Antibody substitutions against RecX

The binder, an antibody Fv, covers a mostly helical surface of regulatory protein RecX from Candidatus Glomeribacter gigasporarum, where nonpolar side chains lie among charged ones. All structures and outcomes here are computed, and none has been confirmed by experiment.

Target: MSDARFAEHLVAQRAARFGVRKIIAELKQHAVDEAQLAVLSAQLRESELARARAVWQKKYGSAPKTPAERARQMRFLAMRGFEADTLHPLFKNNL

Starting design: VH: EVQLEQSGAELMKPGASVKISCKATGYTFKKYSTEWIKQRPGHSLEWIGEIIPYDGKTYYNEKVKGKVTFTADASSNTAYMQLSSLTSEDSAVYYCARFSWALDYWGQGTTLTVSS VL: DIELTQSPATLSVTPGDSVSLSCRASQSAIWFLHWYQQKSHESPRLLIKYVKSLESGIPSRFSGSGSGTDFTLSINSVETEDFGVYFCQQSMQLPFTFGGGTKLDIK

Co-folded model of the target and the binder:
Amino acid sequence: MSDARFAEHLVAQRAARFGVRKIIAELKQHAVDEAQLAVLSAQLRESELARARAVWQKKYGSAPKTPAERARQMRFLAMRGFEADTLHPLFKNNL
Amino acid sequence: EVQLEQSGAELMKPGASVKISCKATGYTFKKYSTEWIKQRPGHSLEWIGEIIPYDGKTYYNEKVKGKVTFTADASSNTAYMQLSSLTSEDSAVYYCARFSWALDYWGQGTTLTVSS
Amino acid sequence: DIELTQSPATLSVTPGDSVSLSCRASQSAIWFLHWYQQKSHESPRLLIKYVKSLESGIPSRFSGSGSGTDFTLSINSVETEDFGVYFCQQSMQLPFTFGGGTKLDIK
Repeated sequence: MSDARFAEHLVAQRAARFGVRKIIAELKQHAVDEAQLAVLSAQLRESELARARAVWQKKYGSAPKTPAERARQMRFLAMRGFEADTLHPLFKNNL
Repeated sequence: EVQLEQSGAELMKPGASVKISCKATGYTFKKYSTEWIKQRPGHSLEWIGEIIPYDGKTYYNEKVKGKVTFTADASSNTAYMQLSSLTSEDSAVYYCARFSWALDYWGQGTTLTVSS
Repeated sequence: DIELTQSPATLSVTPGDSVSLSCRASQSAIWFLHWYQQKSHESPRLLIKYVKSLESGIPSRFSGSGSGTDFTLSINSVETEDFGVYFCQQSMQLPFTFGGGTKLDIK
């Protein structure tokens, strides 16, 4: 499998469960070139809010009732690699 | 506006117990956790633990095991921290704070002095 | 537990100087890192939440950066009201922990 094809497959297998930070870190471990990383990163960032909401919906499905629960849900999604710039709007206005 | 008002300074003898209060105004007390933080002179801030009045759950720093008990009274919007078997190492300023996105509002602090 | 190490312990500056305060975590806090200011005889005040988000009412000369294990609080053109102690704090996991503080003193 070529390096470009490998990177596309890895993204396809990870994007439903993980955020851009974790996927890009994994791609870097496989020496994917900088130009391809930039393209994939931009594509992942564009869809990240929708993907974060989908992961949240599957894991929790109901909005947090307290700031403490919100923090717990945010930590789970942050560990999946979703960024603060995604999760703040998600939990503030987009659940 | 959000305000956390703590009980006044305490001078205590070793072995005694003390209860520090934290009265909340300006927000829905039951919704937010109340955090307790210790600051000894010349030391950093140390998180003691929290109480979440919504479900009554408490979480304690392992370092204070058996020393501290949290309670809350939803009817008076007041959280309490009881310290038992006091020693000179318990001499500190104790803060309560609200957790929202971070520790956004703090009480004024309660100075506890334990002396023989 | 996540241990936070702040450096320097004391920073002496003249008003108008720009400064950076370091906070290093013993394991990743991702971006669950907050900054507080404590002036003499006062309770701490929240400055920045989640690395870079300024709390309402905090002057724009304050900024934050970093991620993972290395975090920075920057003050552009220090003013006399900024002198005091600065603490970082992580909310990635319980127990919450604070750094040892950096004291910002007038030179």

H: and L: mark the binder's heavy and light chains, each numbered sequentially, and residues without a prefix are the target's. Each mutant is made from and compared with the template, the best design so far.

1. Problem: L:F96, in CDR-L3, has no steady target contact. Predict the direction in which L:F96→W shifts affinity. Solution: Downward; affinity likely drops, so the template stays. The larger ring makes no steady contact either, and the contacts do not explain the loss.

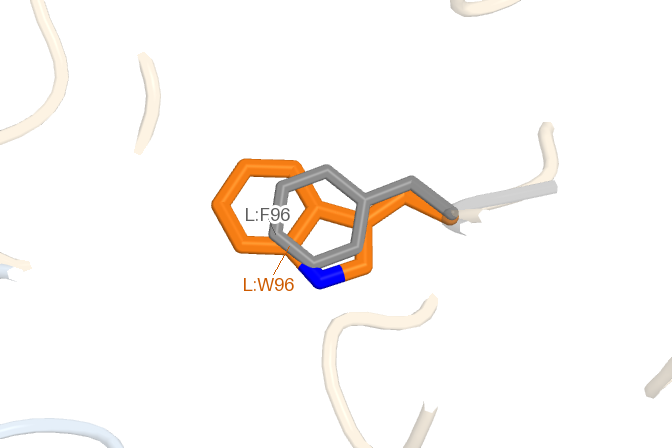
L:F96→W, with the old side chain gray and the new one orange; target residues, blue in these close-ups, are too distant to appear here. These views use one predicted model apiece and draw its polar contacts as dashes; the text counts only contacts that most of the models share.

2. Problem: L:S53, in CDR-L2, makes no lasting contact with RecX. Is L:S53→Y worth synthesizing for tighter predicted binding? Solution: Yes, the predicted gain is large, and this becomes the template. Tyrosine packs against A84 and H88 and hydrogen-bonds to D85 and the A84 backbone. Its long, hydroxyl-tipped ring probably bridges a gap that serine cannot.

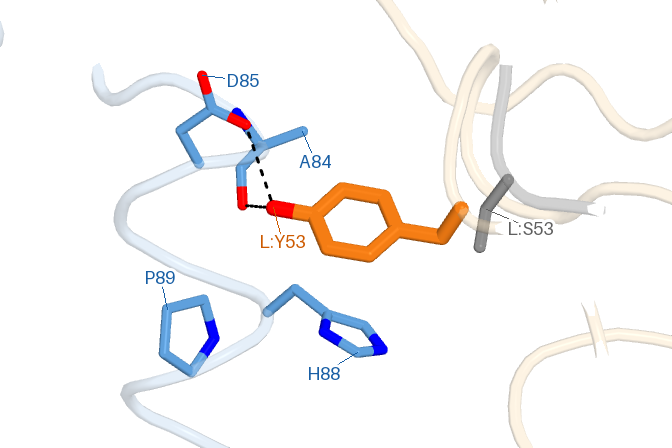
L:S53→Y with A84, D85, H88 and P89.

3. Problem: L:W31, in CDR-L1, lies against M74, A78, E83, A84 and L87 and hydrogen-bonds to the F82 backbone. L:Y50, in CDR-L2, touches M74 and H88. Do L:W31→F and L:Y50→F leave the target more firmly bound in the model? Solution: Yes, more firmly, and both are carried forward. L:F31 gives up M74 and the hydrogen bond but keeps its other partners, while L:F50 keeps both of its own. Plain rings may suit this largely nonpolar patch, though neither substitution can be credited separately.

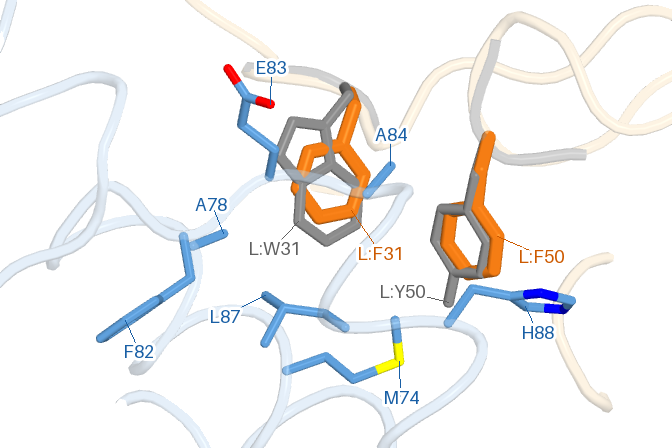
L:W31→F and L:Y50→F with M74, A78, F82, E83, A84, L87 and H88.

4. Problem: In CDR-L1, L:I30 rests on A78 and M79, and L:F31 on A78, E83, A84 and L87. Should a mutant with L:I30→L and L:F31→M bind better or worse? Solution: Far worse, by prediction, and the template stands. Leucine keeps both contacts, but methionine holds only A84 and L87, and H:Y54 loses K65. A flexible chain probably covers the patch less well than a ring.

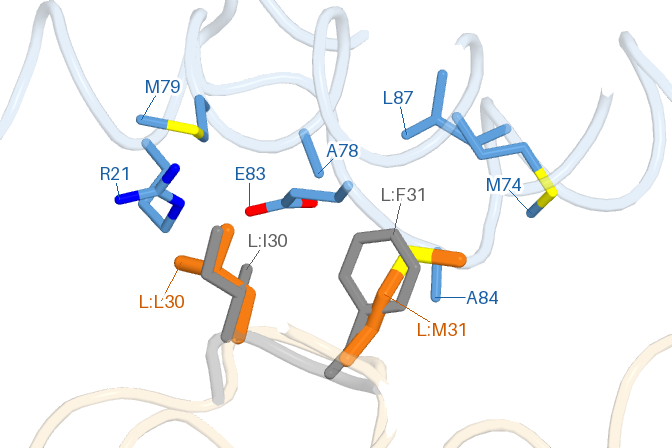
L:I30→L and L:F31→M with R21, M74, A78, M79, E83, A84 and L87.

5. Problem: H:S100, in CDR-H3, shares a backbone hydrogen bond with R70. Does H:S100→N gain or lose predicted affinity? Solution: Neither; computed affinity is about the same, and serine stays. Asparagine also hydrogen-bonds to R70, so one polar link seems to replace another.

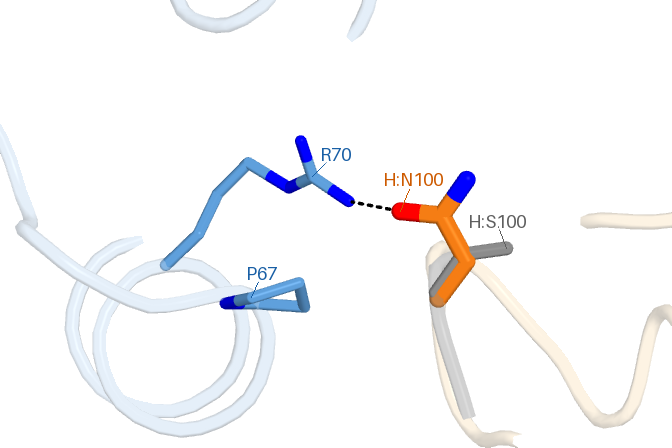
H:S100→N with P67 and R70.

6. Problem: H:S33, in CDR-H1, grazes A68. L:F32, in CDR-L1, contacts M74, R75 and A78, and L:F50 contacts M74 and H88. L:Y53 touches H88 and hydrogen-bonds to A84 and D85. Are H:S33→G, L:F32→L, L:F50→S and L:Y53→H expected to make the binder stick better? Solution: No, predicted binding is much worse, and none is kept. The model cannot place the binder reliably. Shrinking three contacting aromatics probably removes too much packing, but individual effects are unknown.

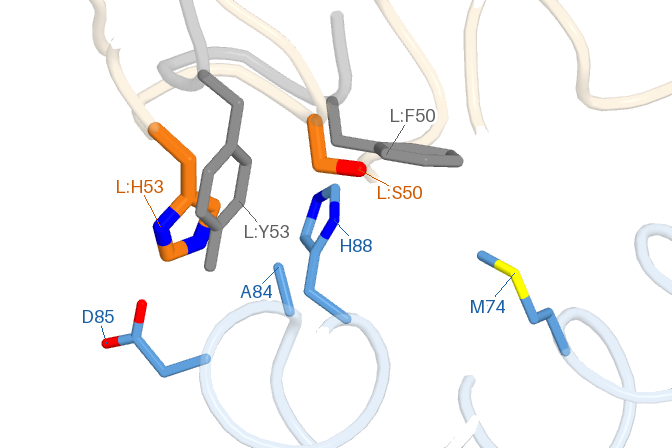
L:Y53→H and L:F50→S with M74, A84, D85 and H88.

7. Problem: L:F31 covers A78, E83, A84 and L87. Which way does L:F31→L move predicted affinity? Solution: Sharply downward, so phenylalanine stays. No trustworthy bound arrangement emerges. Since leucine is also hydrophobic and nothing else changes, this patch appears to need the breadth or flatness of a ring.

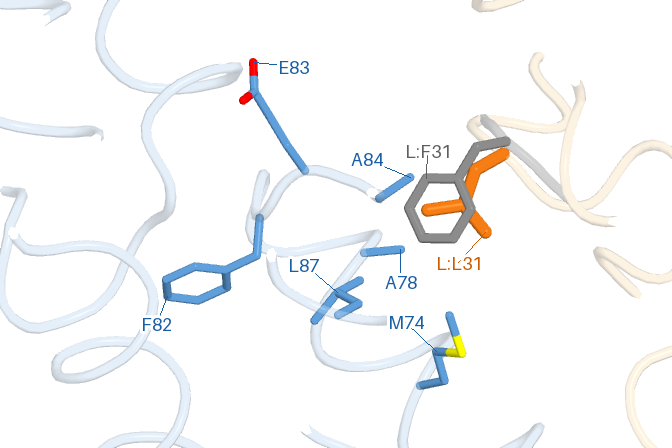
L:F31→L with M74, A78, F82, E83, A84 and L87.

8. Problem: H:F99, in CDR-H3, sits on P67 and A71, while L:F31, L:F50 and L:Y53 together cover parts of the stretch from M74 to H88. Is a mutant with H:F99→Y, L:F31→Y, L:F50→Q and L:Y53→A worth making? Solution: No, it probably binds far worse, and the template is unchanged. Its position on RecX is uncertain. Losing the rings at L:50 and L:53 could be responsible, so the two added hydroxyls cannot be judged.

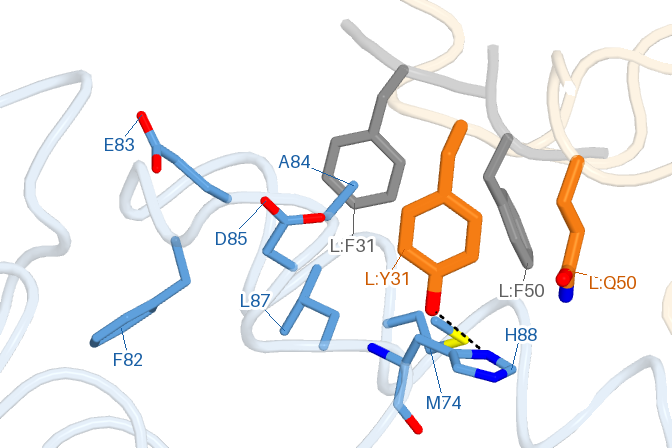
L:F31→Y and L:F50→Q with M74, F82, E83, A84, D85, L87 and H88.

9. Problem: H:K31, in CDR-H1, touches P67, H:S100 bonds to R70, L:I30 meets A78 and M79, and L:Y53 engages A84, D85 and H88. With H:K31→I, H:S100→N, L:I30→L and L:Y53→S, is the target held more firmly in the model? Solution: No, less firmly, and the mutant is dropped. The first three positions keep their partners, but L:S53 has none. H:W101 trades H88 and K92 for A71, and L:F31 trades E83 for M74 and H88. Undoing the tyrosine gain of mutant 2 is the likeliest cause.

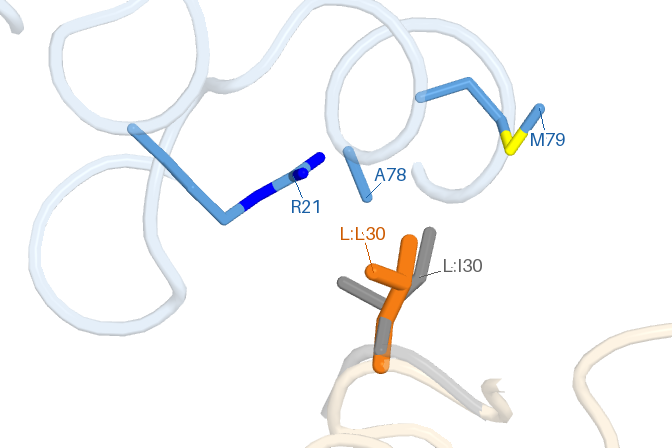
L:I30→L with R21, A78 and M79.

10. Problem: H:W101, in CDR-H3, lies against R70, M74, H88, F91 and K92, and L:I30 against A78 and M79. Would H:W101→L with L:I30→N be expected to bind better or worse? Solution: Much worse; the template stays. The prediction settles on no dependable complex. Leucine probably cannot span tryptophan's site, and asparagine brings a polar amide to nonpolar partners. Either could contribute.

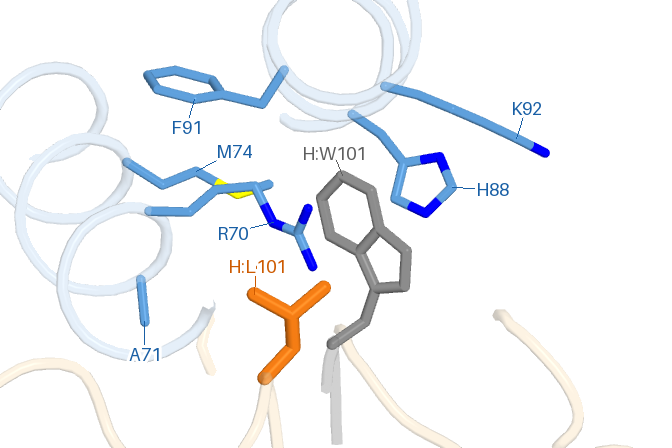
H:W101→L with R70, A71, M74, H88, F91 and K92.

11. Problem: H:W101 and L:F50 both press on M74 and H88, and the tryptophan also reaches R70, F91 and K92. Does H:W101→E with L:F50→E gain or lose computed affinity? Solution: It loses heavily in the prediction and is set aside, with no convincing placement on RecX. Despite the basic residues nearby, two carboxylates are probably poor replacements for rings covering M74 and F91.

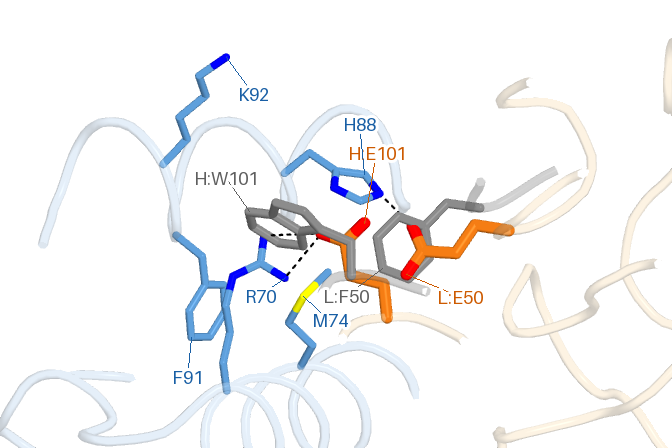
H:W101→E and L:F50→E with R70, M74, H88, F91 and K92.

12. Problem: L:I30 and L:F31 share A78, L:F50 and L:Y53 share H88, and L:Y53 also bonds to A84 and D85. Do L:I30→F, L:F31→M, L:F50→Y and L:Y53→S improve predicted binding? Solution: No, they make it far worse, and none is adopted. The binder's placement is unresolved. L:M31 and L:S53 each appeared in an earlier losing mutant, so they are plausible causes, and phenylalanine at L:30 cannot be assessed.

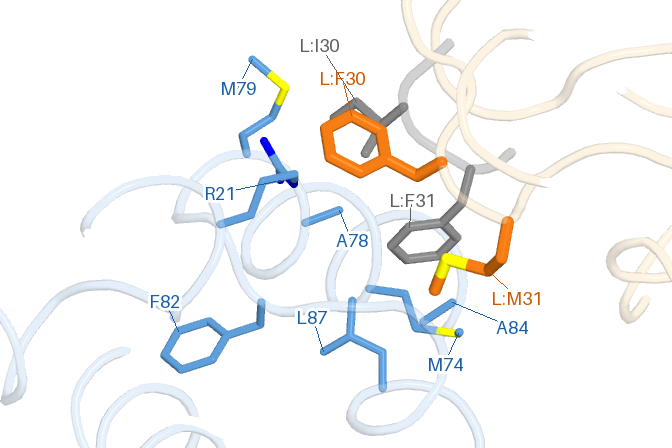
L:F31→M and L:I30→F with R21, M74, A78, M79, F82, A84 and L87.

13. Problem: H:S100 has its backbone hydrogen bond with R70. In CDR-L3, L:S91 has one with R75, L:L94 lacks steady contact, and L:F96 brushes R75. Predict how H:S100→N, L:S91→M, L:L94→R and L:F96→W shift affinity. Solution: Upward; affinity likely rises, and all four enter the template. L:M91 and H:N100 still bond to the same arginines, and L:W96 only brushes R75. H:F99 gains A68, and L:M92 exchanges its backbone hydrogen bond with R75 for packing. L:R94 brings a positive charge near R75, which is normally unfavorable. The contacts do not clearly explain the gain, and on earlier templates H:S100→N alone was neutral and L:F96→W alone harmful.

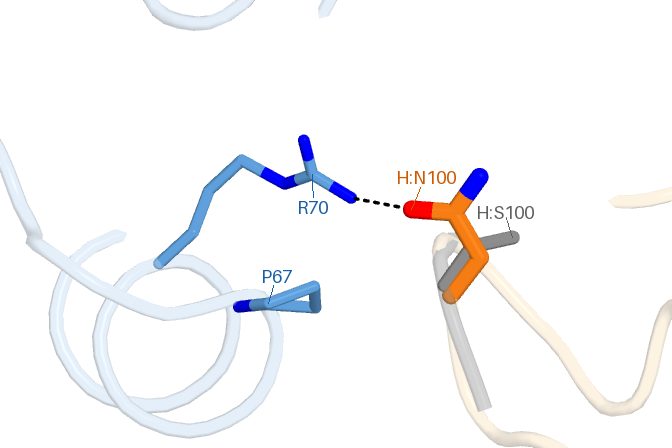
H:S100→N with P67 and R70.

14. Problem: L:I30 rests against A78 and M79. Is L:I30→L by itself worth synthesizing? Solution: Probably not; predicted binding looks unchanged, so isoleucine remains. Leucine touches the same pair, suggesting that either branched hydrophobic shape serves. This also points to L:F31→M as the main problem in mutant 4.

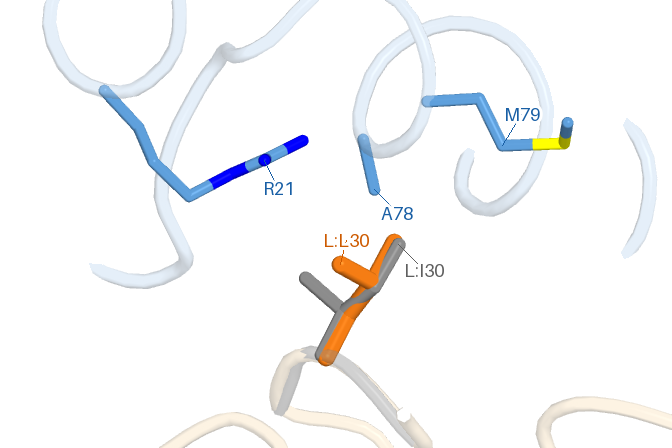
L:I30→L with R21, A78 and M79.

15. Problem: In CDR-H2, H:I52 skims A68 and H:Y54 covers K65 and T66. H:F99 contacts P67, A68 and A71, while L:Y53 bonds to D85 and touches H88. Do H:I52→R, H:Y54→L, H:F99→Y and L:Y53→T give a firmer modelled hold? Solution: No, a far weaker one, and the template stands. H:R52 and L:T53 find no steady partner, and H:L54 only grazes T66. H:Y99 loses P67 but hydrogen-bonds to R75, and H:W101 trades H88 and K92 for A71. The lost packing probably outweighs the new bond.

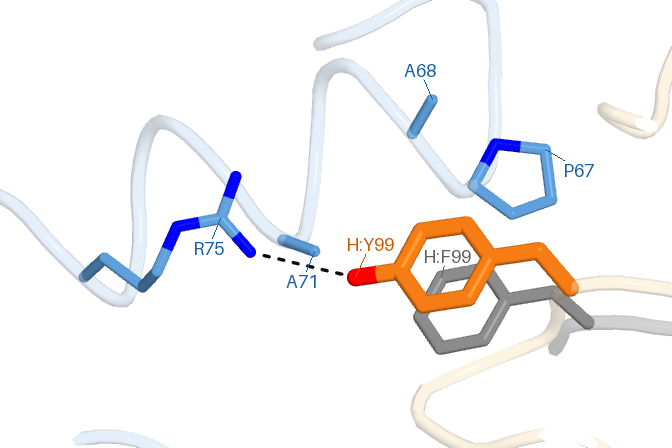
H:F99→Y with P67, A68, A71 and R75.

16. Problem: H:W101 spans R70, M74, H88, F91 and K92, and L:F31 spans A78, E83, A84 and L87. Should H:W101→E with L:F31→R bind better or worse? Solution: Worse; predicted binding drops, and both rings stay. Glutamate forms a salt bridge with R70, but arginine scarcely reaches A84. H:N100 loses its bond to R70, and L:F50 loses M74. The ion pair apparently cannot repay the loss of two broad packing surfaces.

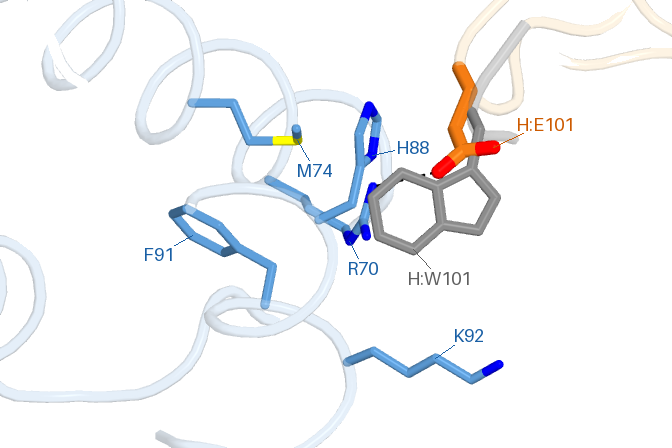
H:W101→E with R70, M74, H88, F91 and K92.

17. Problem: H:Y54 lies on K65 and T66, L:F31 on A78, E83, A84 and L87, and L:F32 on M74, R75 and A78. L:K52, in CDR-L2, forms a salt bridge with D85. Do H:Y54→G, L:F31→L, L:F32→M and L:K52→I raise or lower predicted affinity? Solution: They lower it greatly and are discarded. The binder shifts: H:G54 has no steady contact, L:L31 retains only E83 and A84, L:M32 only R75, and L:I52 just skims D85. L:I30 loses both partners, and L:R94 moves away from R75. L:F31→L was very damaging alone, so the cost of the others is unclear.

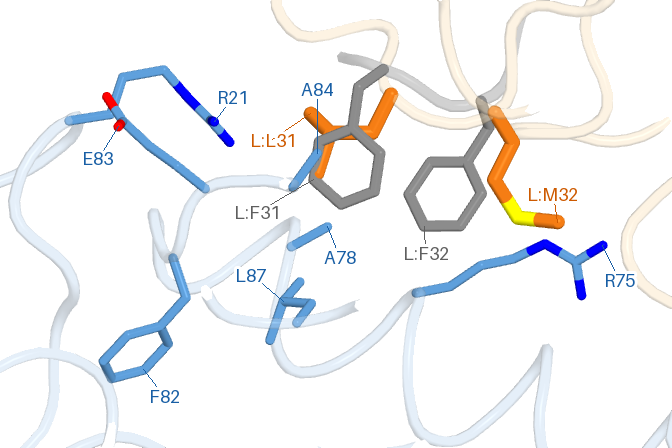
L:F31→L and L:F32→M with R21, R75, A78, F82, E83, A84 and L87.

18. Problem: H:F99 packs against P67, A68 and A71. Is H:F99→H expected to make the binder stick better? Solution: No, predicted binding stays roughly where it was, and phenylalanine is retained. Histidine touches the same residues only lightly, which suggests that close packing here contributes little.

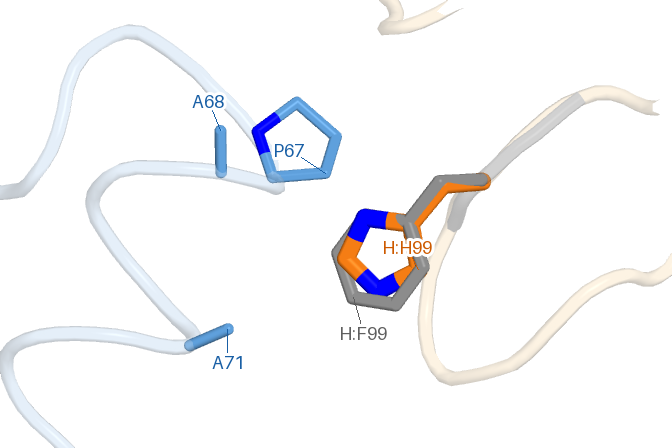
H:F99→H with P67, A68 and A71.

The best design overall is mutant 13, carrying H:S100→N, L:W31→F, L:Y50→F, L:S53→Y, L:S91→M, L:L94→R and L:F96→W. It is predicted to bind far better than the starting design, with a confidently modelled interface.

Final design: VH: EVQLEQSGAELMKPGASVKISCKATGYTFKKYSTEWIKQRPGHSLEWIGEIIPYDGKTYYNEKVKGKVTFTADASSNTAYMQLSSLTSEDSAVYYCARFNWALDYWGQGTTLTVSS VL: DIELTQSPATLSVTPGDSVSLSCRASQSAIFFLHWYQQKSHESPRLLIKFVKYLESGIPSRFSGSGSGTDFTLSINSVETEDFGVYFCQQMMQRPWTFGGGTKLDIK

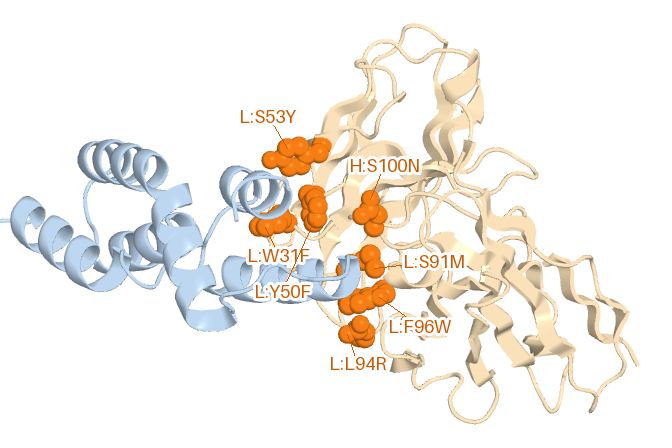
The whole final complex, with RecX pale blue, the binder pale orange and the side chains that differ from the start as orange spheres.

The predictions favor aromatic coverage of the helical surface from R70 to K92. The clearest preferences are tyrosine at L:53, bonding to D85 and packing on H88, and phenylalanine at L:31, over A78, E83, A84 and L87. They also favor keeping H:W101, L:F32 and L:F50 around M74, H:Y54 on K65 and T66, and L:K52 paired with D85, although these were changed only in combinations.

There is more latitude at L:30 (isoleucine or leucine), H:99 (phenylalanine or histidine) and H:100 (serine or asparagine, bonding to R70). L:M91, L:R94 and L:W96 are supported only as a group with H:N100. The predictions argue against shortening L:Y53, putting an aliphatic chain at L:31, or exchanging the central rings for charged side chains, even where a salt bridge can form.